# Designing a minibinder for a mixed surface on a bacterial acyl-CoA dehydrogenase

This site on a bacterial acyl-CoA dehydrogenase asks a binder to satisfy several kinds of chemistry at once. An exposed strand offers backbone hydrogen bonds, while the neighboring helices and loops mix greasy side chains with charged ones. Covering the nonpolar patches therefore risks cutting polar groups off from water without giving them a partner.

Target sequence: MSAVSGDRILTVALDGEMGEGPVQAAGTGHGYRLTGTRTQVGYGPVADAFLVPAETDSGAAVFLVAAGDPGVAVTALATTGLGSVGHLELNGAKVDAARRVGGTDVAVWLGTLSTLSRTAFQLGVLERGLQMTAEYARTREQFDRPIGSFQAVGQRLADGYIDVKGLRLTLTQAAWRVAEDSLASRECPQPADIDVATAGFWAAEAGHRVAHTIVHVHGGVGVDTDHPVHRYFLAAKQTEFALGGATGQLRRIGRELAETPA

Starting binder, 85 residues: MKVFTKLNAYEDDDGDYYFETMINVIGEDALDVLDDDDDDELRNAIILEALKEAVKQGRKMGFPDLTVEDLKERGEVFIAVNVIL

Predicted starting complex, target first:
């Protein structure tokens, strides 16, 4: 039975840009020993195996690591943000040479898919967080009127709405380009990684601005950290950081544009 | 208890930088970091060590004179708690 049978759950354990550092893969006579930490791994508590990029003496490689392998510890996390994630510890985890599934090109491709996935998650977070903020503005009163009736609040909500629309459009384009690129040669002058980085930029940038709007409209005074919207605020910020911020995505775009012939 | 820290820097309209620090706390007792804000020696120690790590990151990013006080005064600090189940 193959990984596509539906009996096995495979996820990726990438660097979350949280300060975890790289996973190191030390060569042995019979394979590798992997050491490092990956946290907030999507589907981690239920995954049977992980694709783990790591540094080797000969460059980046991607390893298939089973949840039950010696030296592998997976724990479930309850986070103050959104989602159910796992914490993966690799303590000299022993994998044989057959578990190396690819090199730098596979690691880069997994990063591309991760950026798309994080962008899609952010879209859902921001749509719901903005919806909750608009509902709060319609019901919360100051000076005997809903706070949403003040022009400054309405303008911030509208800016957020526009940001979310831009994010959706760039995400849709990036997903289309990845699918198209997988079916065709690399003849396009704008490779899918520019479109993916553009969507990732908007996920971080819209995330930054909408997260600020959530806090501003709910107020610095009296906003309860136990309020459900706080989880959306934190999830948006965590995703922004996980994307390397808007600046990280701009650097990817700039690098590609500087290297791509006109 | 494990702590992972990431610094982001943003340029404002005036060309000045402001900083955001995400502190990710992971552990069975990680909720203790959110307990009692003003006098909690454990919370304050965890935050200080995380900010020192963020300063190290900022110095590598091109801010060689960055200090912990800069992160507090010209930025925001976010704490995300992740409780091991």
């Amino acid at each position: 039975m193959s990984a596509v049978s539906g009996d096995r759950i495979l996820t990726v354990a990438l660097d979350g840009e949280m300060g975890e550092g790289p996973v190191q893969a030390a060569g042995t006579g019979h394979g590798y020993r992997l050491t490092g930490t990956r946290t907030q791994v999507g589907y981690g508590p239920v995954a049977d195996a992980f694709l783990v990029p790591a540094e080797t003496d000969s460059g980046a490689a991607v390893f298939l690591v089973a949840a039950g392998d010696p030296g592998v510890a997976v724990t479930a996390l309850a986070t103050t943000g959104l989602g159910s994630v796992g914490h993966l510890e690799l303590n000299g985890a022993k994998v044989d040479a057959a578990r190396r599934v690819g090199g730098t090109d596979v690691a880069v491709w997994l990063g591309t898919l991760s950026t798309l996935s994080r962008t899609a998650f952010q879209l859902g977070v921001l749509e719901r967080g903005l919806q909750m903020t608009a509902e709060y503005a319609r019901t919360r009163e100051q000076f005997d009127r809903p706070i949403g009736s003040f022009q400054a609040v309405g303008q911030r909500l509208a800016d957020g709405y526009i940001d979310v629309k831009g994010l959706r459009l760039t995400l849709t384009q990036a997903a289309w380009r990845v699918a198209e690129d997988s079916l065709a040669s690399r003849e396009c002058p704008q490779p899918a990684d520019i479109d993916v980085a553009t969507a990732g930029f908007w996920a971080a940038e819209a995330g930054h601005r909408v997260a600020h709007t959530i806090v501003h409209v709910h107020g610095g005074v009296g906003v309860d950290t136990d309020h459900p919207v706080h989880r959306y605020f934190l999830a948006a910020k965590q995703t922004e950081f996980a994307l390397g911020g808007a600046t990280g995505q701009l650097r990817r775009i700039g690098r590609e544009l500087a290297e791509t012939p006109a | 208890m494990k702590v992972f820290t990431k610094l982001n820097a943003y340029e404002d309209d005036d060309g000045d930088y402001y900083f955001e620090t995400m502190i990710n706390v992971i552990g069975e007792d990680a909720l203790d970091v959110l307990d009692d804000d003003d006098d909690d020696e454990l919370r304050n120690a965890i935050i200080l060590e995380a900010l020192k790590e963020a300063v190290k990151q900022g110095r590598k990013m091109g801010f060689p004179d960055l200090t912990v006080e800069d992160l507090k005064e010209r930025g925001e600090v976010f704490i995300a708690v992740n409780v091991i189940l």

All structures and outcomes here come from computation, and none was measured by experiment.

The binder presents a sheet of three strands. Its first two lie across the target's Met18 loop and the helix bearing Phe241, and its third pairs with the target's backbone from Ala76 to Thr80. Each mutant is made from, and compared with, the best design so far, called the baseline.

## The strand pairing and the helical face

The predicted binding call for Leu85 to Phe is a loss. The binder's terminal leucine makes a backbone hydrogen bond with the target's Ala76 and rests against Ala76, Leu77 and Ala78. Phenylalanine keeps only the Ala78 contact. The rigid ring probably cannot settle where the leucine does, and pulls the chain end out of its pairing.

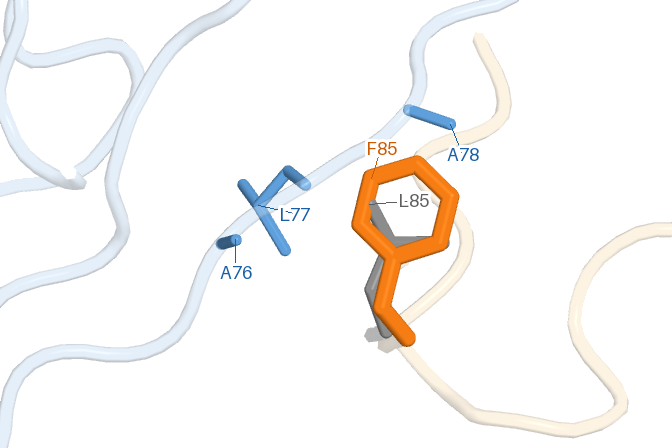
Leu85 to Phe beside the target's Ala76, Leu77 and Ala78, with the old side chain gray, the new one orange and target residues blue. These views use one predicted model apiece and draw its polar contacts as dashes; some don't hold up in repeat predictions, and the text doesn't count them.

For the mutant combining Tyr10 to Phe with Met22 to Arg, predicted affinity falls far below the baseline. Phe10 stays against the target's His208 but lacks the hydroxyl that bonded to Glu240. Met22 lay among the target's Leu234, Lys237, Gln238 and Phe241, and arginine keeps only the last two. The binder's Ala80 also leaves Leu234, and its Val81 loses a hydrogen bond to the target's Thr80. An unpartnered carboxylate and a positive charge brought near Lys237 are both plausible costs, but their shares cannot be separated.

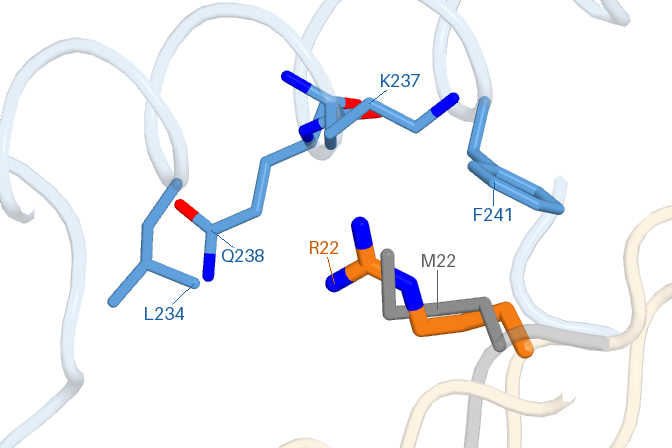
Met22 to Arg with the target's Leu234, Lys237, Gln238 and Phe241.

## Around the target's Met18 and His87

Computed for Phe4 to Tyr: essentially unaltered binding. The ring still touches the target's Met18 and Glu20, and exchanges Thr37 for His87. The added hydroxyl finds no hydrogen bond on the target, which may be why it earns nothing. Phe4 stays.

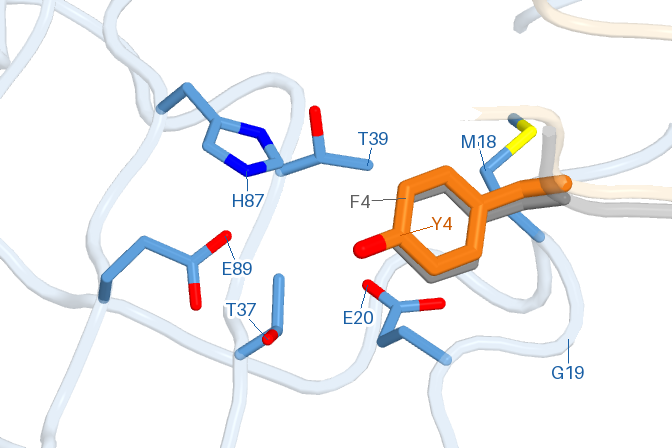
Phe4 to Tyr amid the target's Met18, Glu20, Thr37, His87 and their neighbors.

With Phe4 to Ile and Asn82 to Ala together, the binder's modelled hold is about unchanged. Ile4 keeps the target's Met18 and Glu20 and meets Gly19 and Thr39 in place of Thr37. Ala82 still touches the target's Leu77 but gives up hydrogen bonds to Gln40 and Thr79. The binder's Thr5 loses its backbone bond to Met18, and its Lys6 trades a salt bridge with Glu17 for a bond to the Phe241 backbone. Gains and losses may cancel, and neither mutation is kept.

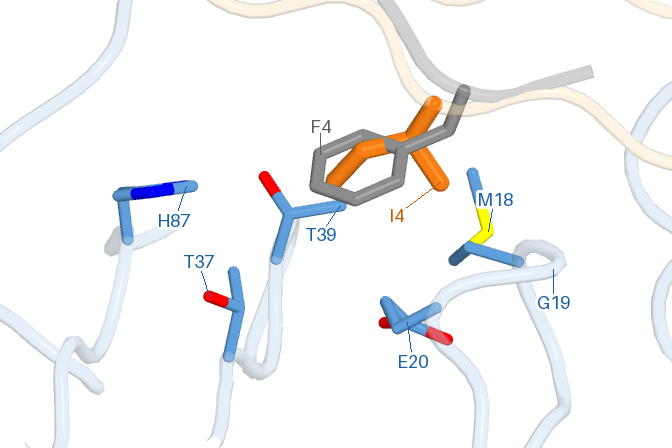
Phe4 to Ile near the target's Met18, Gly19, Glu20, Thr37 and Thr39.

The mutant with Lys2 to Tyr and Asn24 to Met is predicted to bind less strongly than the baseline. Tyr2 replaces a salt bridge to the target's Glu89 with a neutral hydrogen bond and leans on His87. Met24 keeps the target's Met18 and reaches Gln40, while the binder's Asn82 loses its bond to Thr79. The extra contact may not repay the lost polar pairings, though either mutation could be responsible.

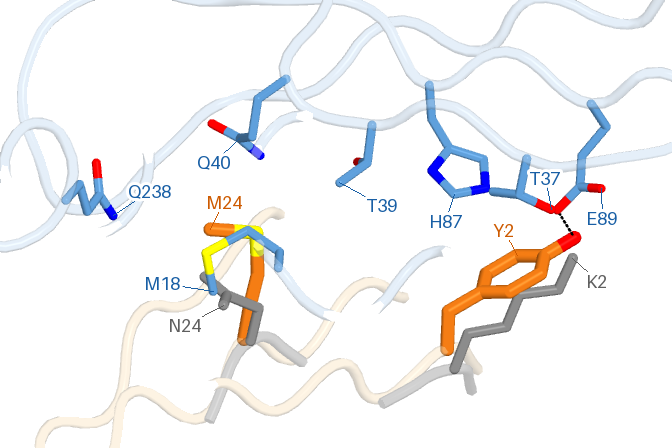
Asn24 to Met and Lys2 to Tyr, with target residues including Met18, Gln40, His87 and Glu89.

## The helix end at the target's Phe241

For Asn8 to Leu, the computed call is a gain. Asparagine in the binder's first strand touched only the target's Phe241, whereas leucine spreads over Glu240, Phe241, Gly244 and Gly245. The binder's Phe78 also reaches Phe241, although Lys6 loses its salt bridge to Glu17. Glycines leave the target's backbone exposed, and a branched hydrocarbon likely covers this shallow patch without the cost of drawing an amide out of water. Leu8 joins the baseline.

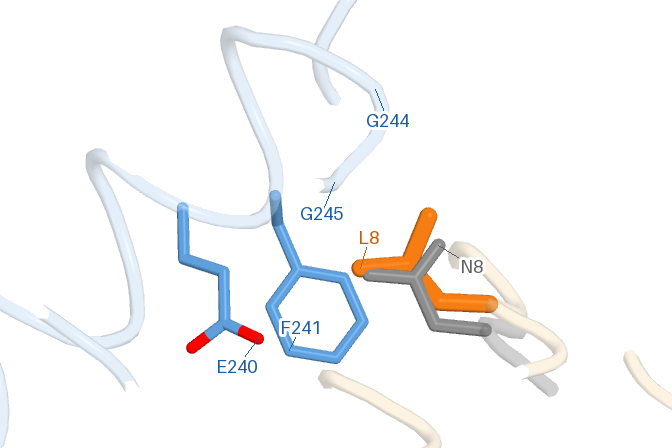
Asn8 to Leu against the target's Glu240, Phe241, Gly244 and Gly245.

## The third strand near the target's Thr80

In the Ala80 to Glu mutant, predicted affinity stays level. The binder's alanine touched the target's Leu234, while glutamate reaches Gln238 and hydrogen-bonds to it. The binder's Asn24 gains a bond to Gln238 as well. These bonds may only offset the lost nonpolar contact and the cost of partly burying a charge. The baseline retains alanine.

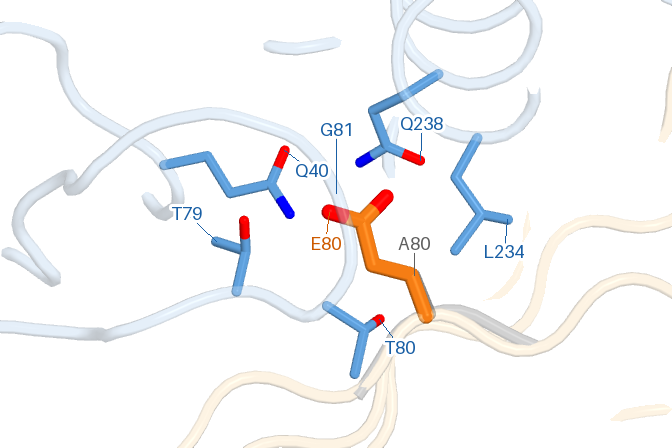
Ala80 to Glu near the target's Gln40, Thr80, Leu234 and Gln238.

Val81 to His leaves computed binding about where it was. Histidine preserves the backbone hydrogen bonds to the target's Thr80 and lies against that residue. Elsewhere the binder's Lys6 regains its salt bridge to Glu17, while Leu8 slips from Glu240 and Phe78 from Phe241. The mutation is not adopted.

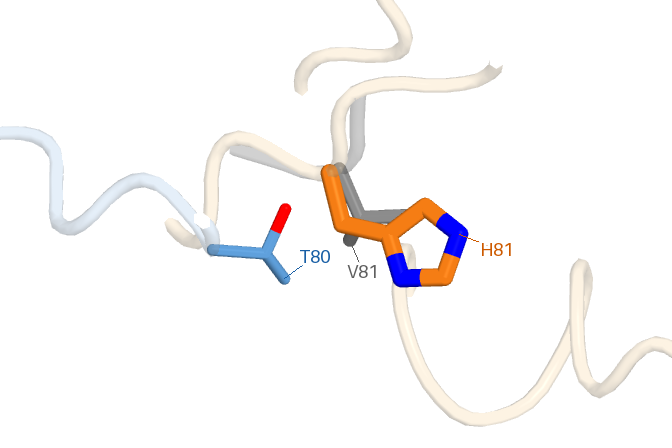
Val81 to His beside the target's Thr80.

With Val81 to Ile, the predicted hold is likewise unchanged. Isoleucine keeps the bonds to the target's Thr80, touches it and adds a backbone hydrogen bond to Thr79. Again the Lys6 salt bridge returns and Leu8 loses Glu240. Since valine, histidine and isoleucine fare alike, this position seems to work mainly through its backbone. Val81 remains.

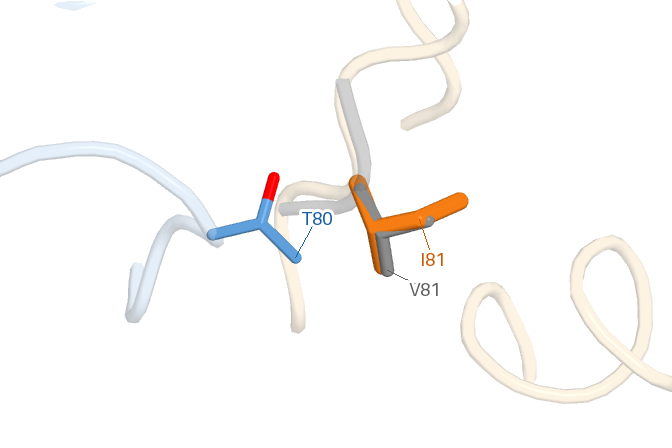
Val81 to Ile beside the target's Thr80.

## The middle of the first strand

The mutant carrying Lys6 to Gly and Leu8 to Asp appears, by prediction, to bind less strongly than the baseline. Lys6 lay against the target's Phe241 and bonded to its backbone, but glycine only grazes the area. Asp8 keeps Phe241, abandons Gly244 and Gly245, and puts a negative charge near the target's Glu240. The binder's Phe78 also leaves Phe241, and a new bond from its Glu20 to the target's His208 does not compensate. Repulsion, lost coverage and a more flexible strand could all contribute.

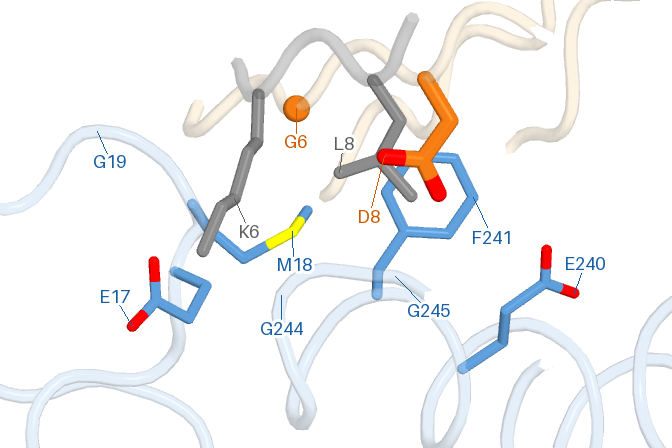
Leu8 to Asp and Lys6 to Gly, with target residues including Glu17, Met18, Glu240 and Phe241.

The predicted call for Ala9 to Ser is no change. Either side chain only brushes the target's Thr247, so the hydroxyl has little to work with. New contacts from the binder's Phe4 to Gly19 and from Ile26 to His87 bring no evident benefit, and Ala9 stays.

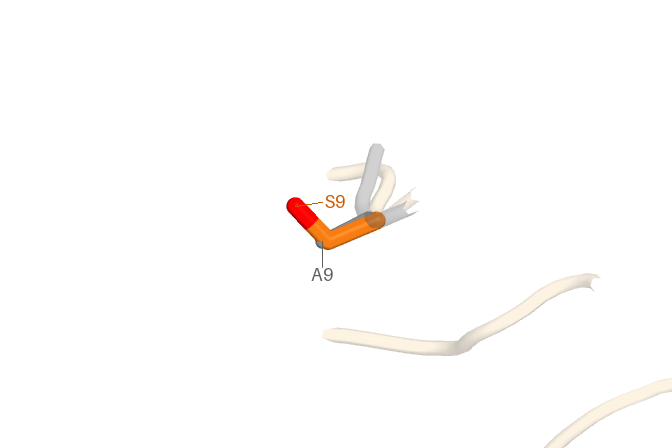
Ala9 to Ser, with no target residue close enough to be drawn.

## The two edges of the binder's sheet

For Ile84 to Pro, predicted affinity rises above the baseline. Isoleucine touched the target's Thr75, and proline touches both Thr75 and Leu77. Farther off, the binder's Lys6 gains a hydrogen bond to the backbone of Gly16. Proline often disrupts strands because it has no amide hydrogen, but here the pairing with the target falls to the flanking Val83 and Leu85. Its ring may steady the chain end in a shape suited to that pairing. Pro84 is carried forward.

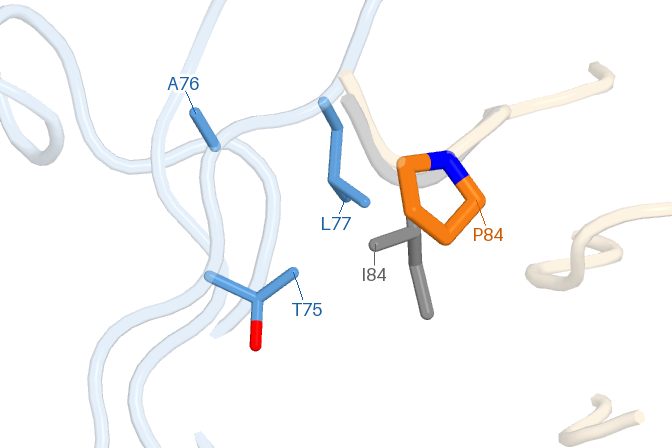
Ile84 to Pro along the target's Thr75, Ala76 and Leu77.

Computed for Thr5 to Leu: no real difference in binding. Both residues make only glancing contact with the target's Met18 and Gly19, so the added hydrocarbon probably buries little. The binder's Asn24 picks up a bond to Gln238 without shifting the outcome, and Thr5 is retained.

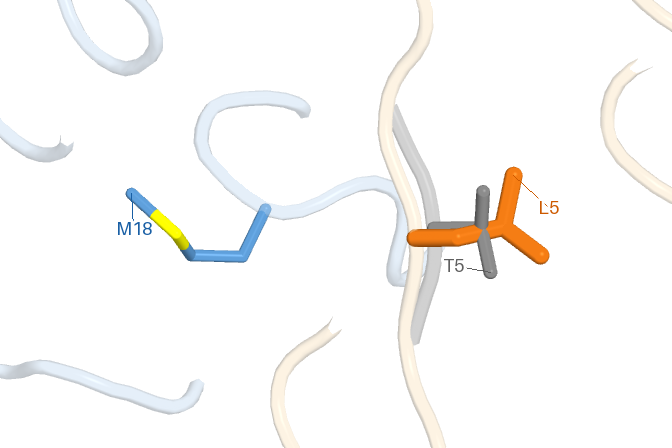
Thr5 to Leu near the target's Met18.

## The target's strands and the helical face

In the Ile26 to His mutant, the binder's expected hold is much the same. Histidine keeps isoleucine's contacts with the target's Thr39 and Leu77 and adds a hydrogen bond to His87. The binder's Asn82 meanwhile loses its bond to Gln40, so one polar interaction may simply replace another. Ile26 stays.

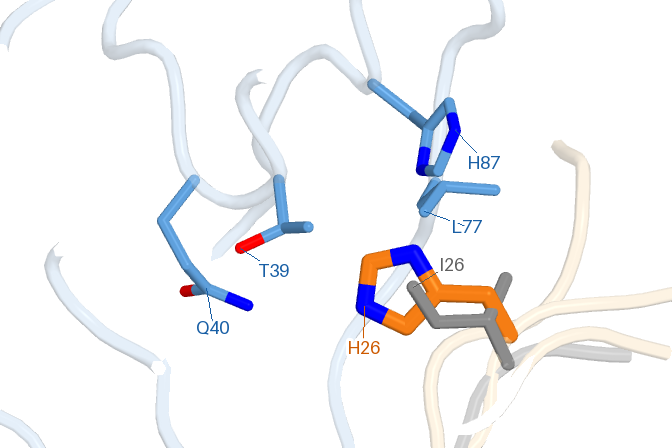
Ile26 to His among the target's Thr39, Gln40, Leu77 and His87.

Phe4 to Tyr, now on the baseline containing Leu8 and Pro84, is predicted to bind about as strongly as that baseline. The ring stays against the target's Glu20 and His87 and moves from Thr37 to Thr39. Once more the hydroxyl has no partner on the target, and phenylalanine is kept.

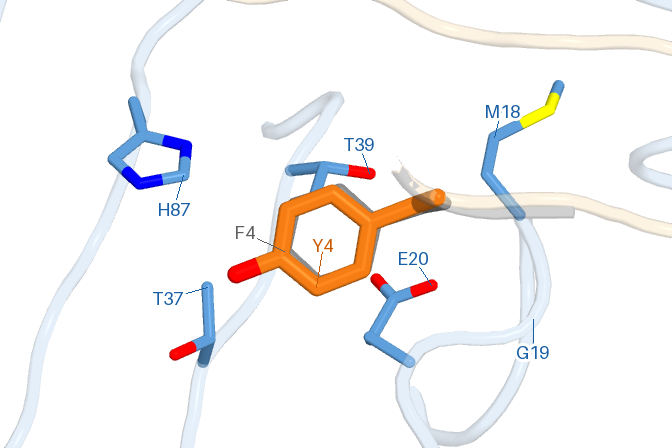
Phe4 to Tyr with target residues including Glu20, Thr37, Thr39 and His87.

The computed call for Leu8 to Tyr together with Phe78 to Trp is a large loss. Tyr8 still covers the target's Phe241, Gly244 and Gly245 but loses Glu240. Trp78 keeps Phe233 and Lys237 but loses Phe241. The binder's Lys6 gives up its bonds to the Gly16 and Phe241 backbones and regains the Glu17 salt bridge. Those Glu240 and Phe241 contacts also vanish in the Val81 to His mutant at no predicted cost, so they hardly explain the drop. The larger rings may disturb how the sheet sits on the helix, but neither can be blamed alone.

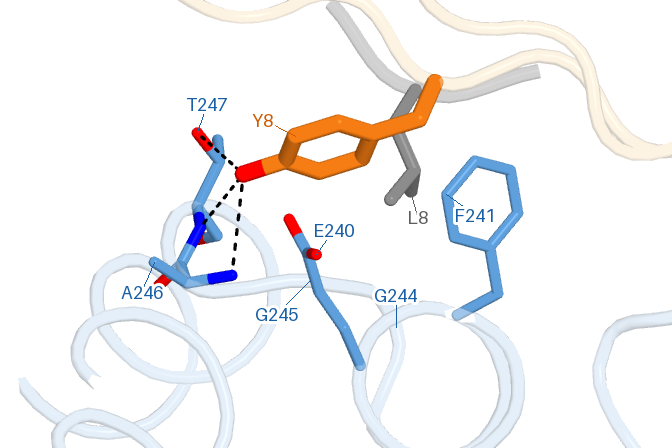
Leu8 to Tyr beside the target's Glu240, Phe241, Gly244, Gly245 and nearby residues.

For Asp40 to Asn combined with Ala80 to Glu, predicted affinity rises. Binder residue 40 lies in an acidic loop and has no lasting contact with the target in either form. Glu80 again trades the target's Leu234 for Gln238, this time without a hydrogen bond, and the binder's Phe4 replaces Ile26 against Thr39. These contacts do not explain the gain. Asn40 offsets the charge that Glu80 adds, which might matter. However, Glu80 alone was neutral on an earlier baseline and Asn40 is never tested alone, so credit stays with the pair. Both are kept.

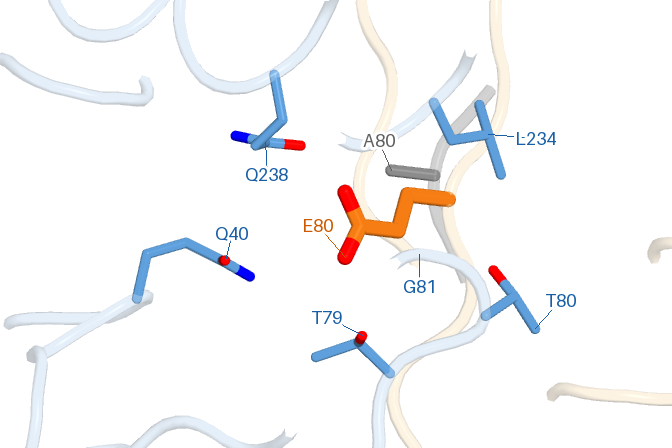
Ala80 to Glu with target residues including Thr79, Thr80, Leu234 and Gln238.

## What the target wants from a binder

The best design carries Asn8 to Leu, Asp40 to Asn, Ala80 to Glu and Ile84 to Pro. It is predicted to bind far better than the starting design, and its interface is modelled with confidence.

Final binder: MKVFTKLLAYEDDDGDYYFETMINVIGEDALDVLDDDDDNELRNAIILEALKEAVKQGRKMGFPDLTVEDLKERGEVFIEVNVPL

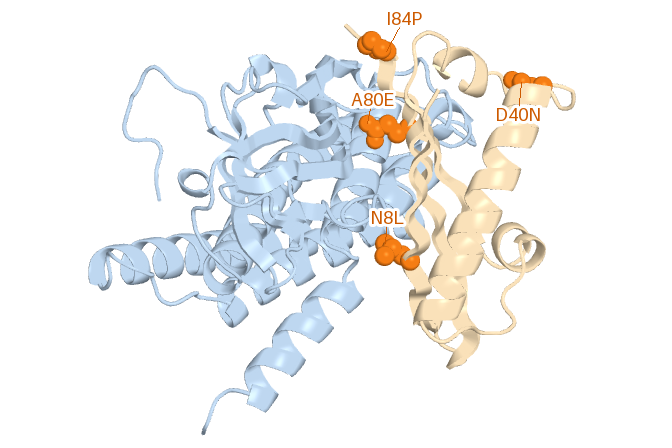
The whole final complex, with the target pale blue, the binder pale orange and the side chains that differ from the start as orange spheres.

The predictions favor an intact backbone pairing between binder positions 81, 83 and 85 and the target's Thr80, Ala78 and Ala76. Position 81 tolerates varied side chains, while proline is preferred to isoleucine at 84 and leucine to phenylalanine at 85.

On the helical face, they favor moderately sized nonpolar side chains around the target's Phe241. The binder's Leu8 has the clearest support, with Met22 and Phe78 completing the cluster. Polar partners worth preserving are the binder's Tyr10 for Glu240, Lys2 for Glu89 and Lys6 for the nearby target backbone, though the evidence for each comes from paired mutations. Asn40 and Glu80 are best carried over together.

The substitutions tried at binder positions 4, 5, 9 and 26 make little predicted difference, and an added hydrogen bond does not by itself promise a gain. The changes to avoid, all seen in paired mutants with weaker predicted binding, are a positive charge at 22 near the target's Lys237, a negative charge at 8 near its Glu240, and larger rings at 8 and 78 together.